# Fitting a nanobody to an actinomycete oxidase-like protein

How can a few loops satisfy a surface where acids, bases, greasy side chains and exposed backbone lie side by side? That is the problem posed by this site on a putative pyridoxamine 5'-phosphate oxidase domain-containing protein from Actinomycetes. All structures and outcomes here are model predictions, and experiments might show otherwise.

Target: MIPPDRTDDGAPNSTVALGRAEAMRLLAGIAYGRVVFTRDALPAIRAVNHVVEADGRVVVRTRLTSRLTSAIRADSGVVVAYEADEIDPGTHTGWSVVVTGLARPVADPHRVARYERMLRPWTAATMDTVVEIEPTIVTGIRLVGAPESPGPPAPPTPSPKAEKNDLPR

Starting nanobody: QVQLVETGGGLVQAGGSLRLSCATSGFSIEYYSMGWYRQAPGKERELVASITRFGRTNYADSVKGRFTISRDNAKNTISLEMNSLKPDDTAVYYCNIIIYGYYGPDNWGQGTQVTVSS

Predicted structure:
Amino acid sequence: MIPPDRTDDGAPNSTVALGRAEAMRLLAGIAYGRVVFTRDALPAIRAVNHVVEADGRVVVRTRLTSRLTSAIRADSGVVVAYEADEIDPGTHTGWSVVVTGLARPVADPHRVARYERMLRPWTAATMDTVVEIEPTIVTGIRLVGAPESPGPPAPPTPSPKAEKNDLPR
Amino acid sequence: QVQLVETGGGLVQAGGSLRLSCATSGFSIEYYSMGWYRQAPGKERELVASITRFGRTNYADSVKGRFTISRDNAKNTISLEMNSLKPDDTAVYYCNIIIYGYYGPDNWGQGTQVTVSS
């Protein structure tokens, strides 16, 4: 069965690499993603809600690893990947962004309280931790539609001024 | 450079209607959820309507049933149709992308004034 958007009246779909600023802006414009980490030499993935801080750190509530207490004590963190995407399967348009960097528990109780209000619990899990992810490596792609493919957008400048609007609906 | 230009505001009697428009440039709205916000004097800016890139809409309780957000990705524009206007709807109206958190400086336009007289 062929999607109705796949026609031959224009150029084929294309992939455009995202610059860092646009990738982070797209990530900030979606409410959830997936944390990818290693547990006992095996890949693990958790779907989580997130927010993006003014400095680009990605903040989530989740249990990342059983080594969370050790990471706090050693101040070492855990290297993770964080992925979000929004792809329309009918038009094959959208985007995908990956952030790779150190994940550390947020220790400051004032920041923890703020993030707990901003990030509704994903599940009824009782041992969730507020974790911040440094955006050390940021990559992304945009899938551009075959008919009337738009040119690459210039990235908008995001604003941190909307402090009362923690989560749009 | 990103620009957002809001138009369509004005003075209207209670019960009247207005249609706001937001012309965007420097980025393509088709990849973003977009919203209309308003700010009355002395109040915080509040989100009143949003629309996802797939067309699903959401509204603040104070405007449900009266306001309709729409998008035209080909024209890179967002619209807000406002009906049954009340004096409490008096505010400057702004459009922007929907963000979660506080990432980076925002690029707000000048807004468009809506004034509803009793």

Numbering runs sequentially along each chain rather than following an antibody scheme. The binder's CDR3 loop makes backbone hydrogen bonds to target A28 and V52, CDR1 reaches a helix and nearby strands, and CDR2 meets target E86 and D88. Each step mutates the running best, initially this starting design.

## CDR3 and CDR2 across the site

Step 1 combines R to H at position 53 with Y to I at position 103. This binder is predicted to underperform the running best by far. Originally, binder R53 in CDR2 hydrogen-bonds to the backbone of target E86, while Y103 in CDR3 lies against target M24, R25, A28, V52 and G56. Both replacements have less reach, but the variant cannot be placed reliably, and neither mutation can be blamed alone.

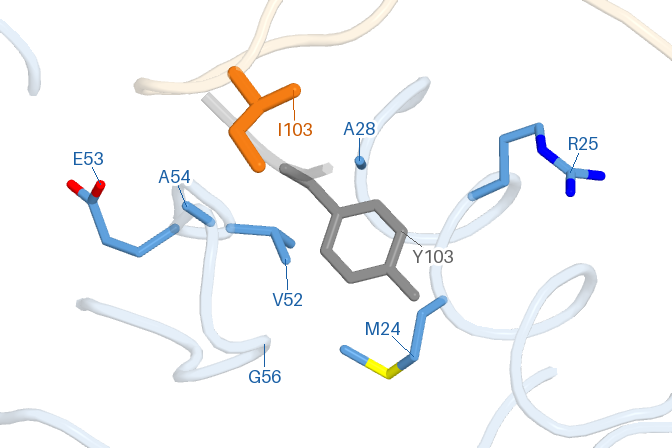
Y to I at position 103 near target M24, R25 and V52, with the old side chain gray, the new one orange and target residues blue. Throughout, dashed lines are the polar contacts of just the one model drawn; a bond that most other predictions lack is treated as absent in the text.

In step 2, Y to T at position 100 yields a binder expected to grip much less firmly. The CDR3 tyrosine covers target G29, I30, A31 and V51, while its backbone bonds to A28 and V52. No dependable pose emerges with threonine, which is plausibly too small to cover this patch.

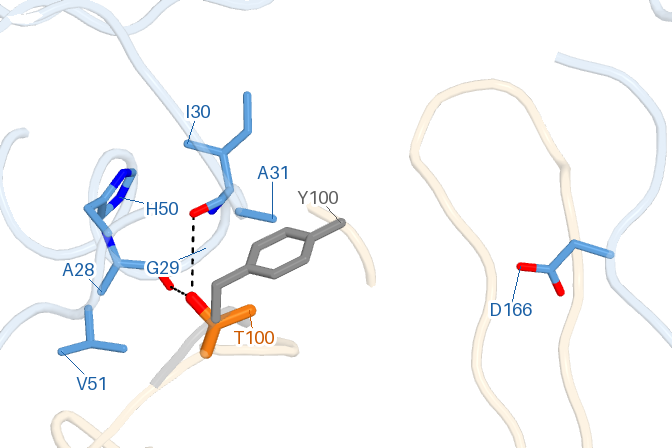
Y to T at position 100, near target residues A28 to A31 and V51.

Step 3 pairs I to R at position 99 with Y to R at position 102, and the prediction flags an affinity gain. Binder residue 99 only grazes the target before and after. At 102, tyrosine rests against target E53, A54 and M118; arginine keeps the backbone bond to V52 and forms a salt bridge with E53, despite approaching the target's positive R114. That bridge may explain the gain, though the pose shifts and neither mutation is tested alone. Both are carried forward.

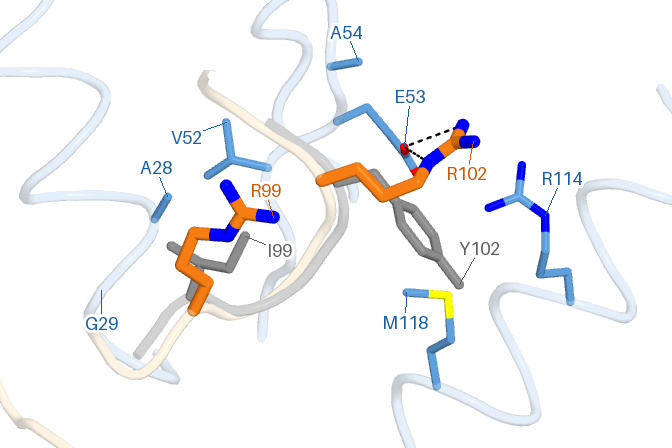
Y to R at position 102 and I to R at position 99, with target A28, E53 and R114.

Given step 4's Y to R at position 100 and R to G at position 102, the binder will likely bind far worse. The backbone bonds survive in a shifted pose, and binder R100 adds a hydrogen bond to the backbone of target H50. However, it loses contact with target G29 and I30, and glycine gives up the E53 salt bridge. Backbone pairing alone seems insufficient.

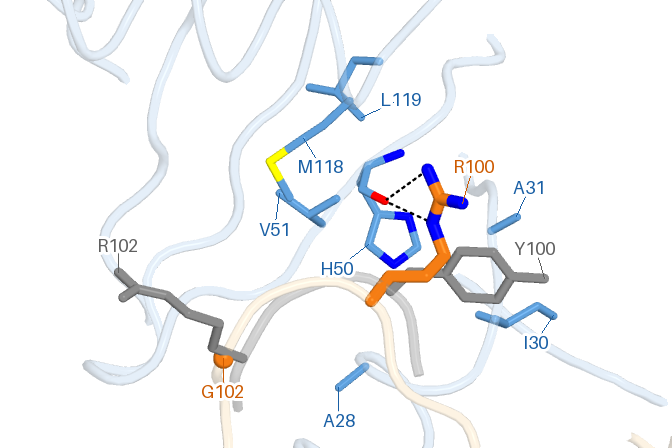
Y to R at position 100 and R to G at position 102, with target I30, A31, H50 and V51.

## Around the target's R25 helix

Step 5 introduces T to D at position 52 and G to E at position 104, producing a predicted gain in binding. Binder residue 52, in CDR2, has no steady target contact in either form. Neither does G104, but its replacement lies against target R25 and forms a salt bridge with it. This charge pairing is the likelier cause, although the mutations are not separated. Both join the running best.

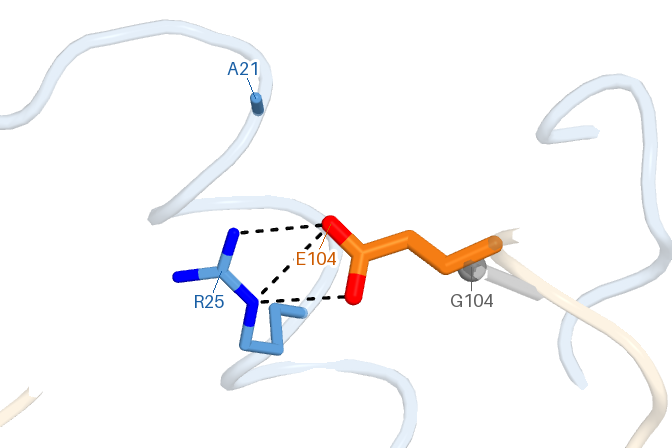
G to E at position 104, beside target A21 and R25.

Step 6 tries Y to I at position 32 with Y to R at position 100. The computed verdict is a badly impaired binder. Binder Y32, in CDR1, normally leans on target R25 and L26, so this step removes a ring there as well as the one over G29 and I30. The variant's position is too uncertain to show which loss matters more.

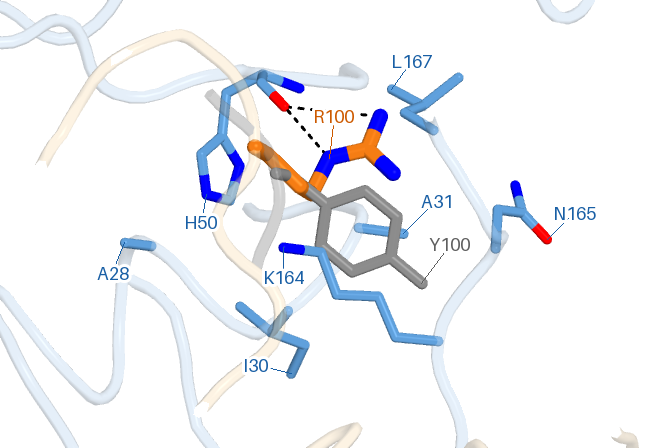
Y to R at position 100, near target A28, I30, A31 and H50.

With step 7's R to H at position 53 and Y to L at position 103, the binder is predicted to fall far behind the running best. Again no trustworthy pose results. Leucine may lack the flat face that tyrosine spreads between the target's helix and V52. Yet step 1 shares the histidine mutation, so disrupting the contact with target E86 could equally explain both outcomes.

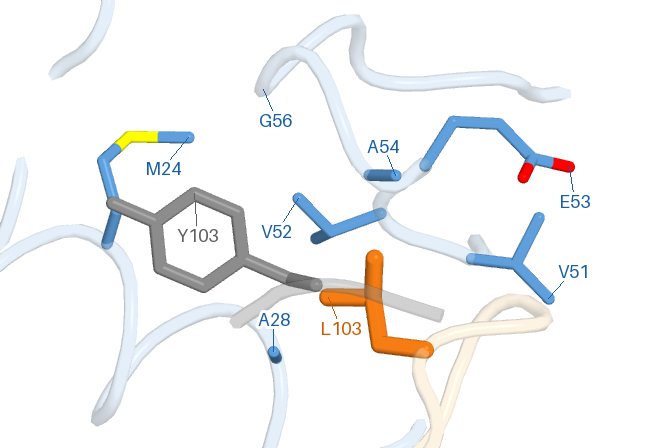
Y to L at position 103, with the variant laid onto the earlier design's pose near target M24, A28 and V52.

## The W95 patch and the A28 to A31 stretch

In step 8, Y to I at position 31 yields a much weaker predicted grip. The CDR1 tyrosine contacts target G94, W95 and R142, with a backbone hydrogen bond involving W95. Isoleucine touches L26 and R142 instead, and a new salt bridge from binder E30 to target R142 does not compensate. This single mutation suggests that reaching G94 and W95 matters more than merely being hydrophobic.

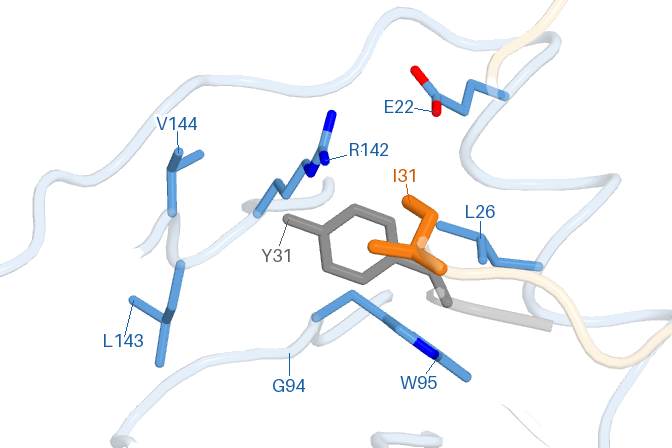
Y to I at position 31, among target L26, G94, W95 and R142.

Step 9 combines Y to V at position 100 with R to H at position 102, and the prediction points to a large affinity loss. Both residues keep their backbone bonds. Valine still touches target A31 and V51 but misses G29 and I30, as arginine did in step 4. Histidine avoids the like-charge approach to target R114, but any relief is evidently outweighed.

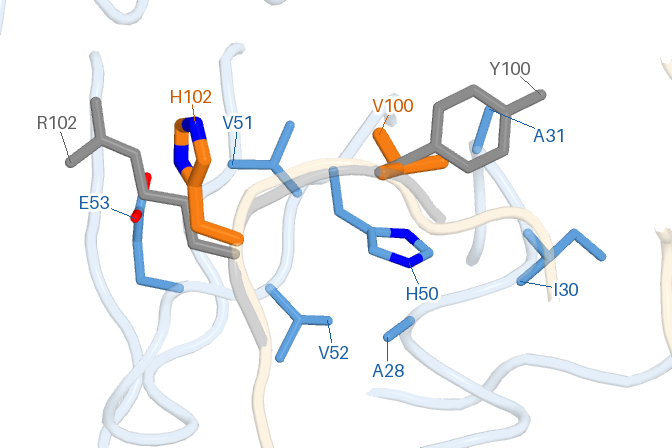
Y to V at position 100 and R to H at position 102, with target I30, A31, V52 and E53.

If the binder receives Y to Q at position 31 and Y to S at position 103, as in step 10, it will likely bind much worse. Polar side chains replace the rings that meet target W95 and the M24 to A28 stretch. Lost packing is a reasonable inference, but no reliable pose is available to confirm it.

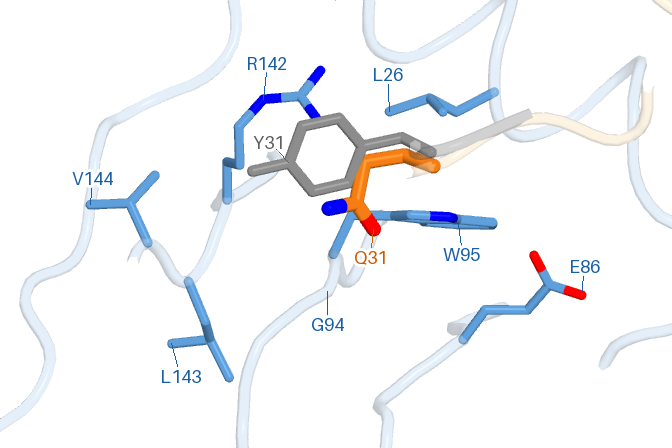
Y to Q at position 31, near target G94, W95 and R142.

## Along CDR3 and into CDR1

Introduced into the running best in step 11, P to E at position 105 produces a predicted gain in binding and is kept. Neither residue touches the target steadily, so contacts do not explain the result. Releasing proline's backbone constraint or adding negative charge might help CDR3 indirectly.

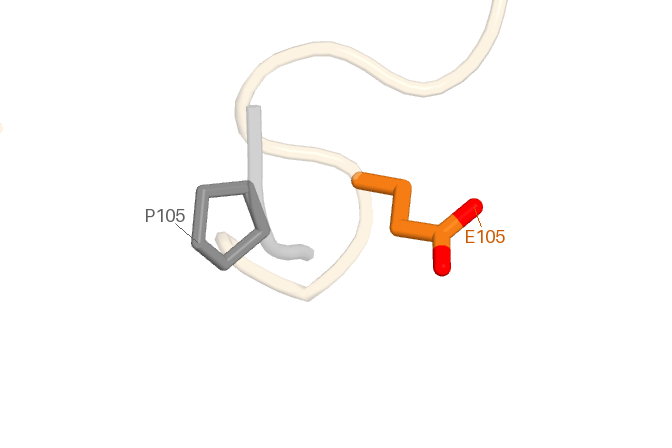
P to E at position 105, with the old binder laid onto the new pose and no target residue close enough to draw.

For step 12's Y to P at position 100, the modelled verdict is a severely impaired binder. Proline touches only target V51, losing both the contacts with G29, I30 and A31 and the backbone bonds to A28 and V52. It has no amide hydrogen to donate, which probably compounds the loss of the ring. Binder R53 also loses its hydrogen bond to target E86.

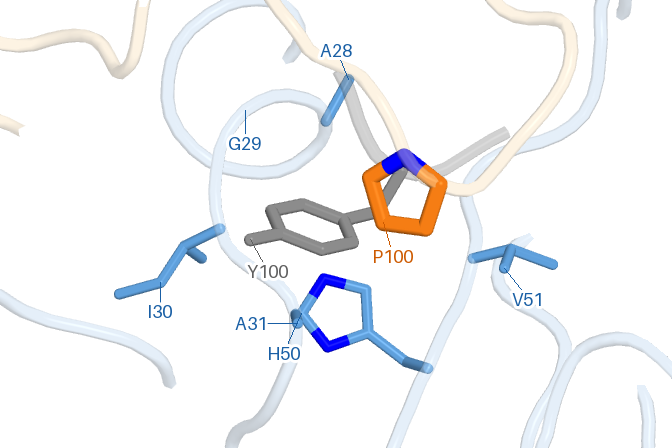
Y to P at position 100, near target A28 to A31 and V51.

The step 13 binder, with G to W at position 26 and I to Y at position 98, is predicted to trail the running best by a wide margin. Binder residue 26 loses a faint contact with target R25, while 98 still only brushes A28 and G29. The pose shifts, separating binder Y31 from target W95 and breaking the R53 bond to target E86 and the R102 bridge to target E53. Added bulk at the margins may displace the loops.

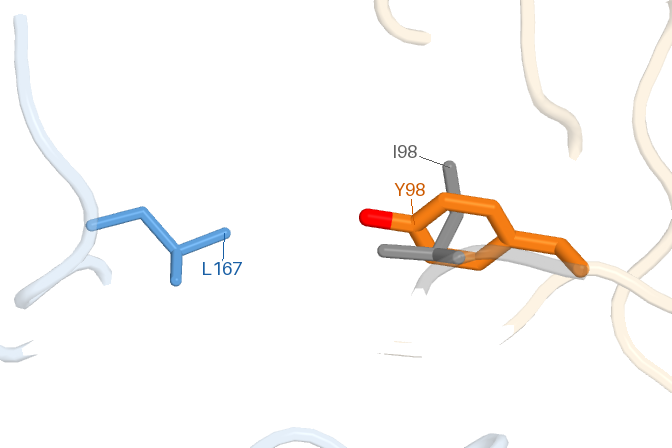
I to Y at position 98, with target L167.

In step 14, Y to W at position 100 yields a binder expected to grip about as firmly as the running best, which stays unchanged. Although the pose shifts, tryptophan preserves the backbone bonds and the contacts with target G29, I30 and A31. Set beside threonine, arginine, valine and proline, this suggests that the position needs a broad aromatic face but not tyrosine's hydroxyl.

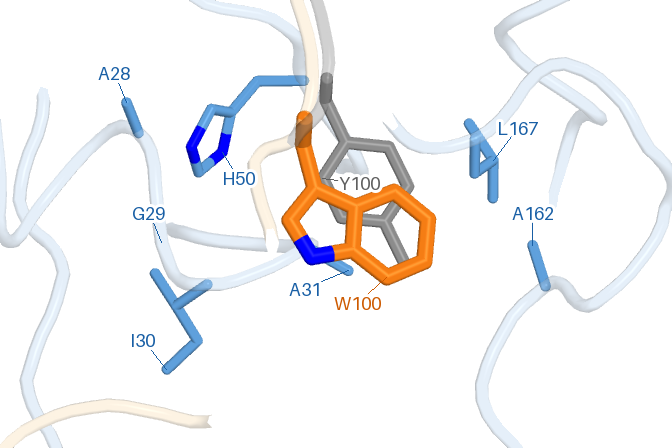
Y to W at position 100, against target A28 to A31.

Step 15 pairs Y to F at position 31 with Y to S at position 103, and the prediction flags a large affinity loss. Phenylalanine retains contact with target G94, W95 and R142, whereas serine makes no steady contact. In the shifted pose, binder R102 loses its backbone bond to target V52 and E104 its bridge to target R25. New hydrogen bonds from binder R99 to the backbone of target V52 and E53 do not make up for this. The contacts implicate serine, though it is not tested alone.

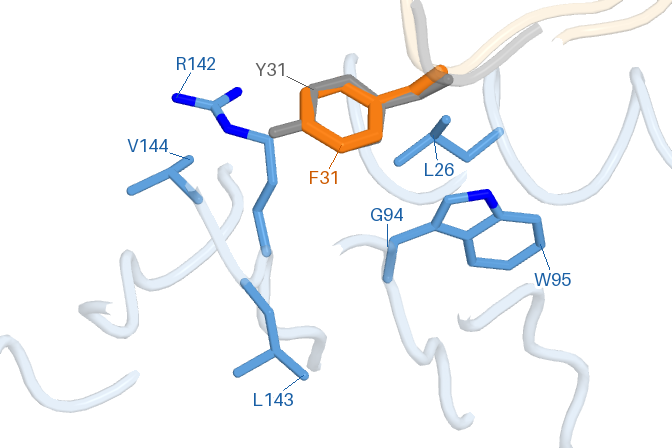
Y to F at position 31, beside target G94, W95 and R142.

## The whole interface

The best design comes from step 11 and carries the binder's new D52, R99, R102, E104 and E105. It is predicted to bind far better than the start, with a confidently modelled interface.

Final nanobody: QVQLVETGGGLVQAGGSLRLSCATSGFSIEYYSMGWYRQAPGKERELVASIDRFGRTNYADSVKGRFTISRDNAKNTISLEMNSLKPDDTAVYYCNIIRYGRYEEDNWGQGTQVTVSS

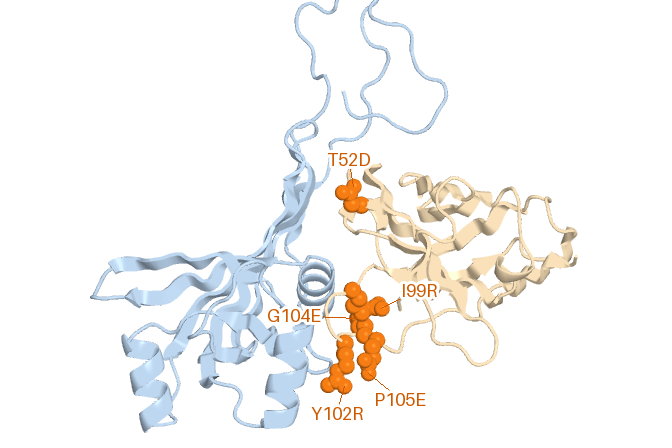
The final complex, with the target pale blue, the binder pale orange and side chains that differ from the start as orange spheres.

The predictions favor aromatic packing framed by complementary charges. Binder position 100 wants tyrosine or tryptophan over target G29, I30 and A31, with CDR3's backbone paired to A28 and V52. Position 31 favors a ring against target G94 and W95. Binder Y103, Y32 and R53 are best retained, although that evidence comes only from paired mutations.

Around this core, the favored designs place arginine at 102 by target E53, glutamate at 104 by target R25, and another glutamate at 105 for reasons that remain unclear. The predictions argue against trading the interface rings for small, aliphatic or flexible polar side chains, putting proline into the paired backbone, or adding bulk at 26 and 98 together.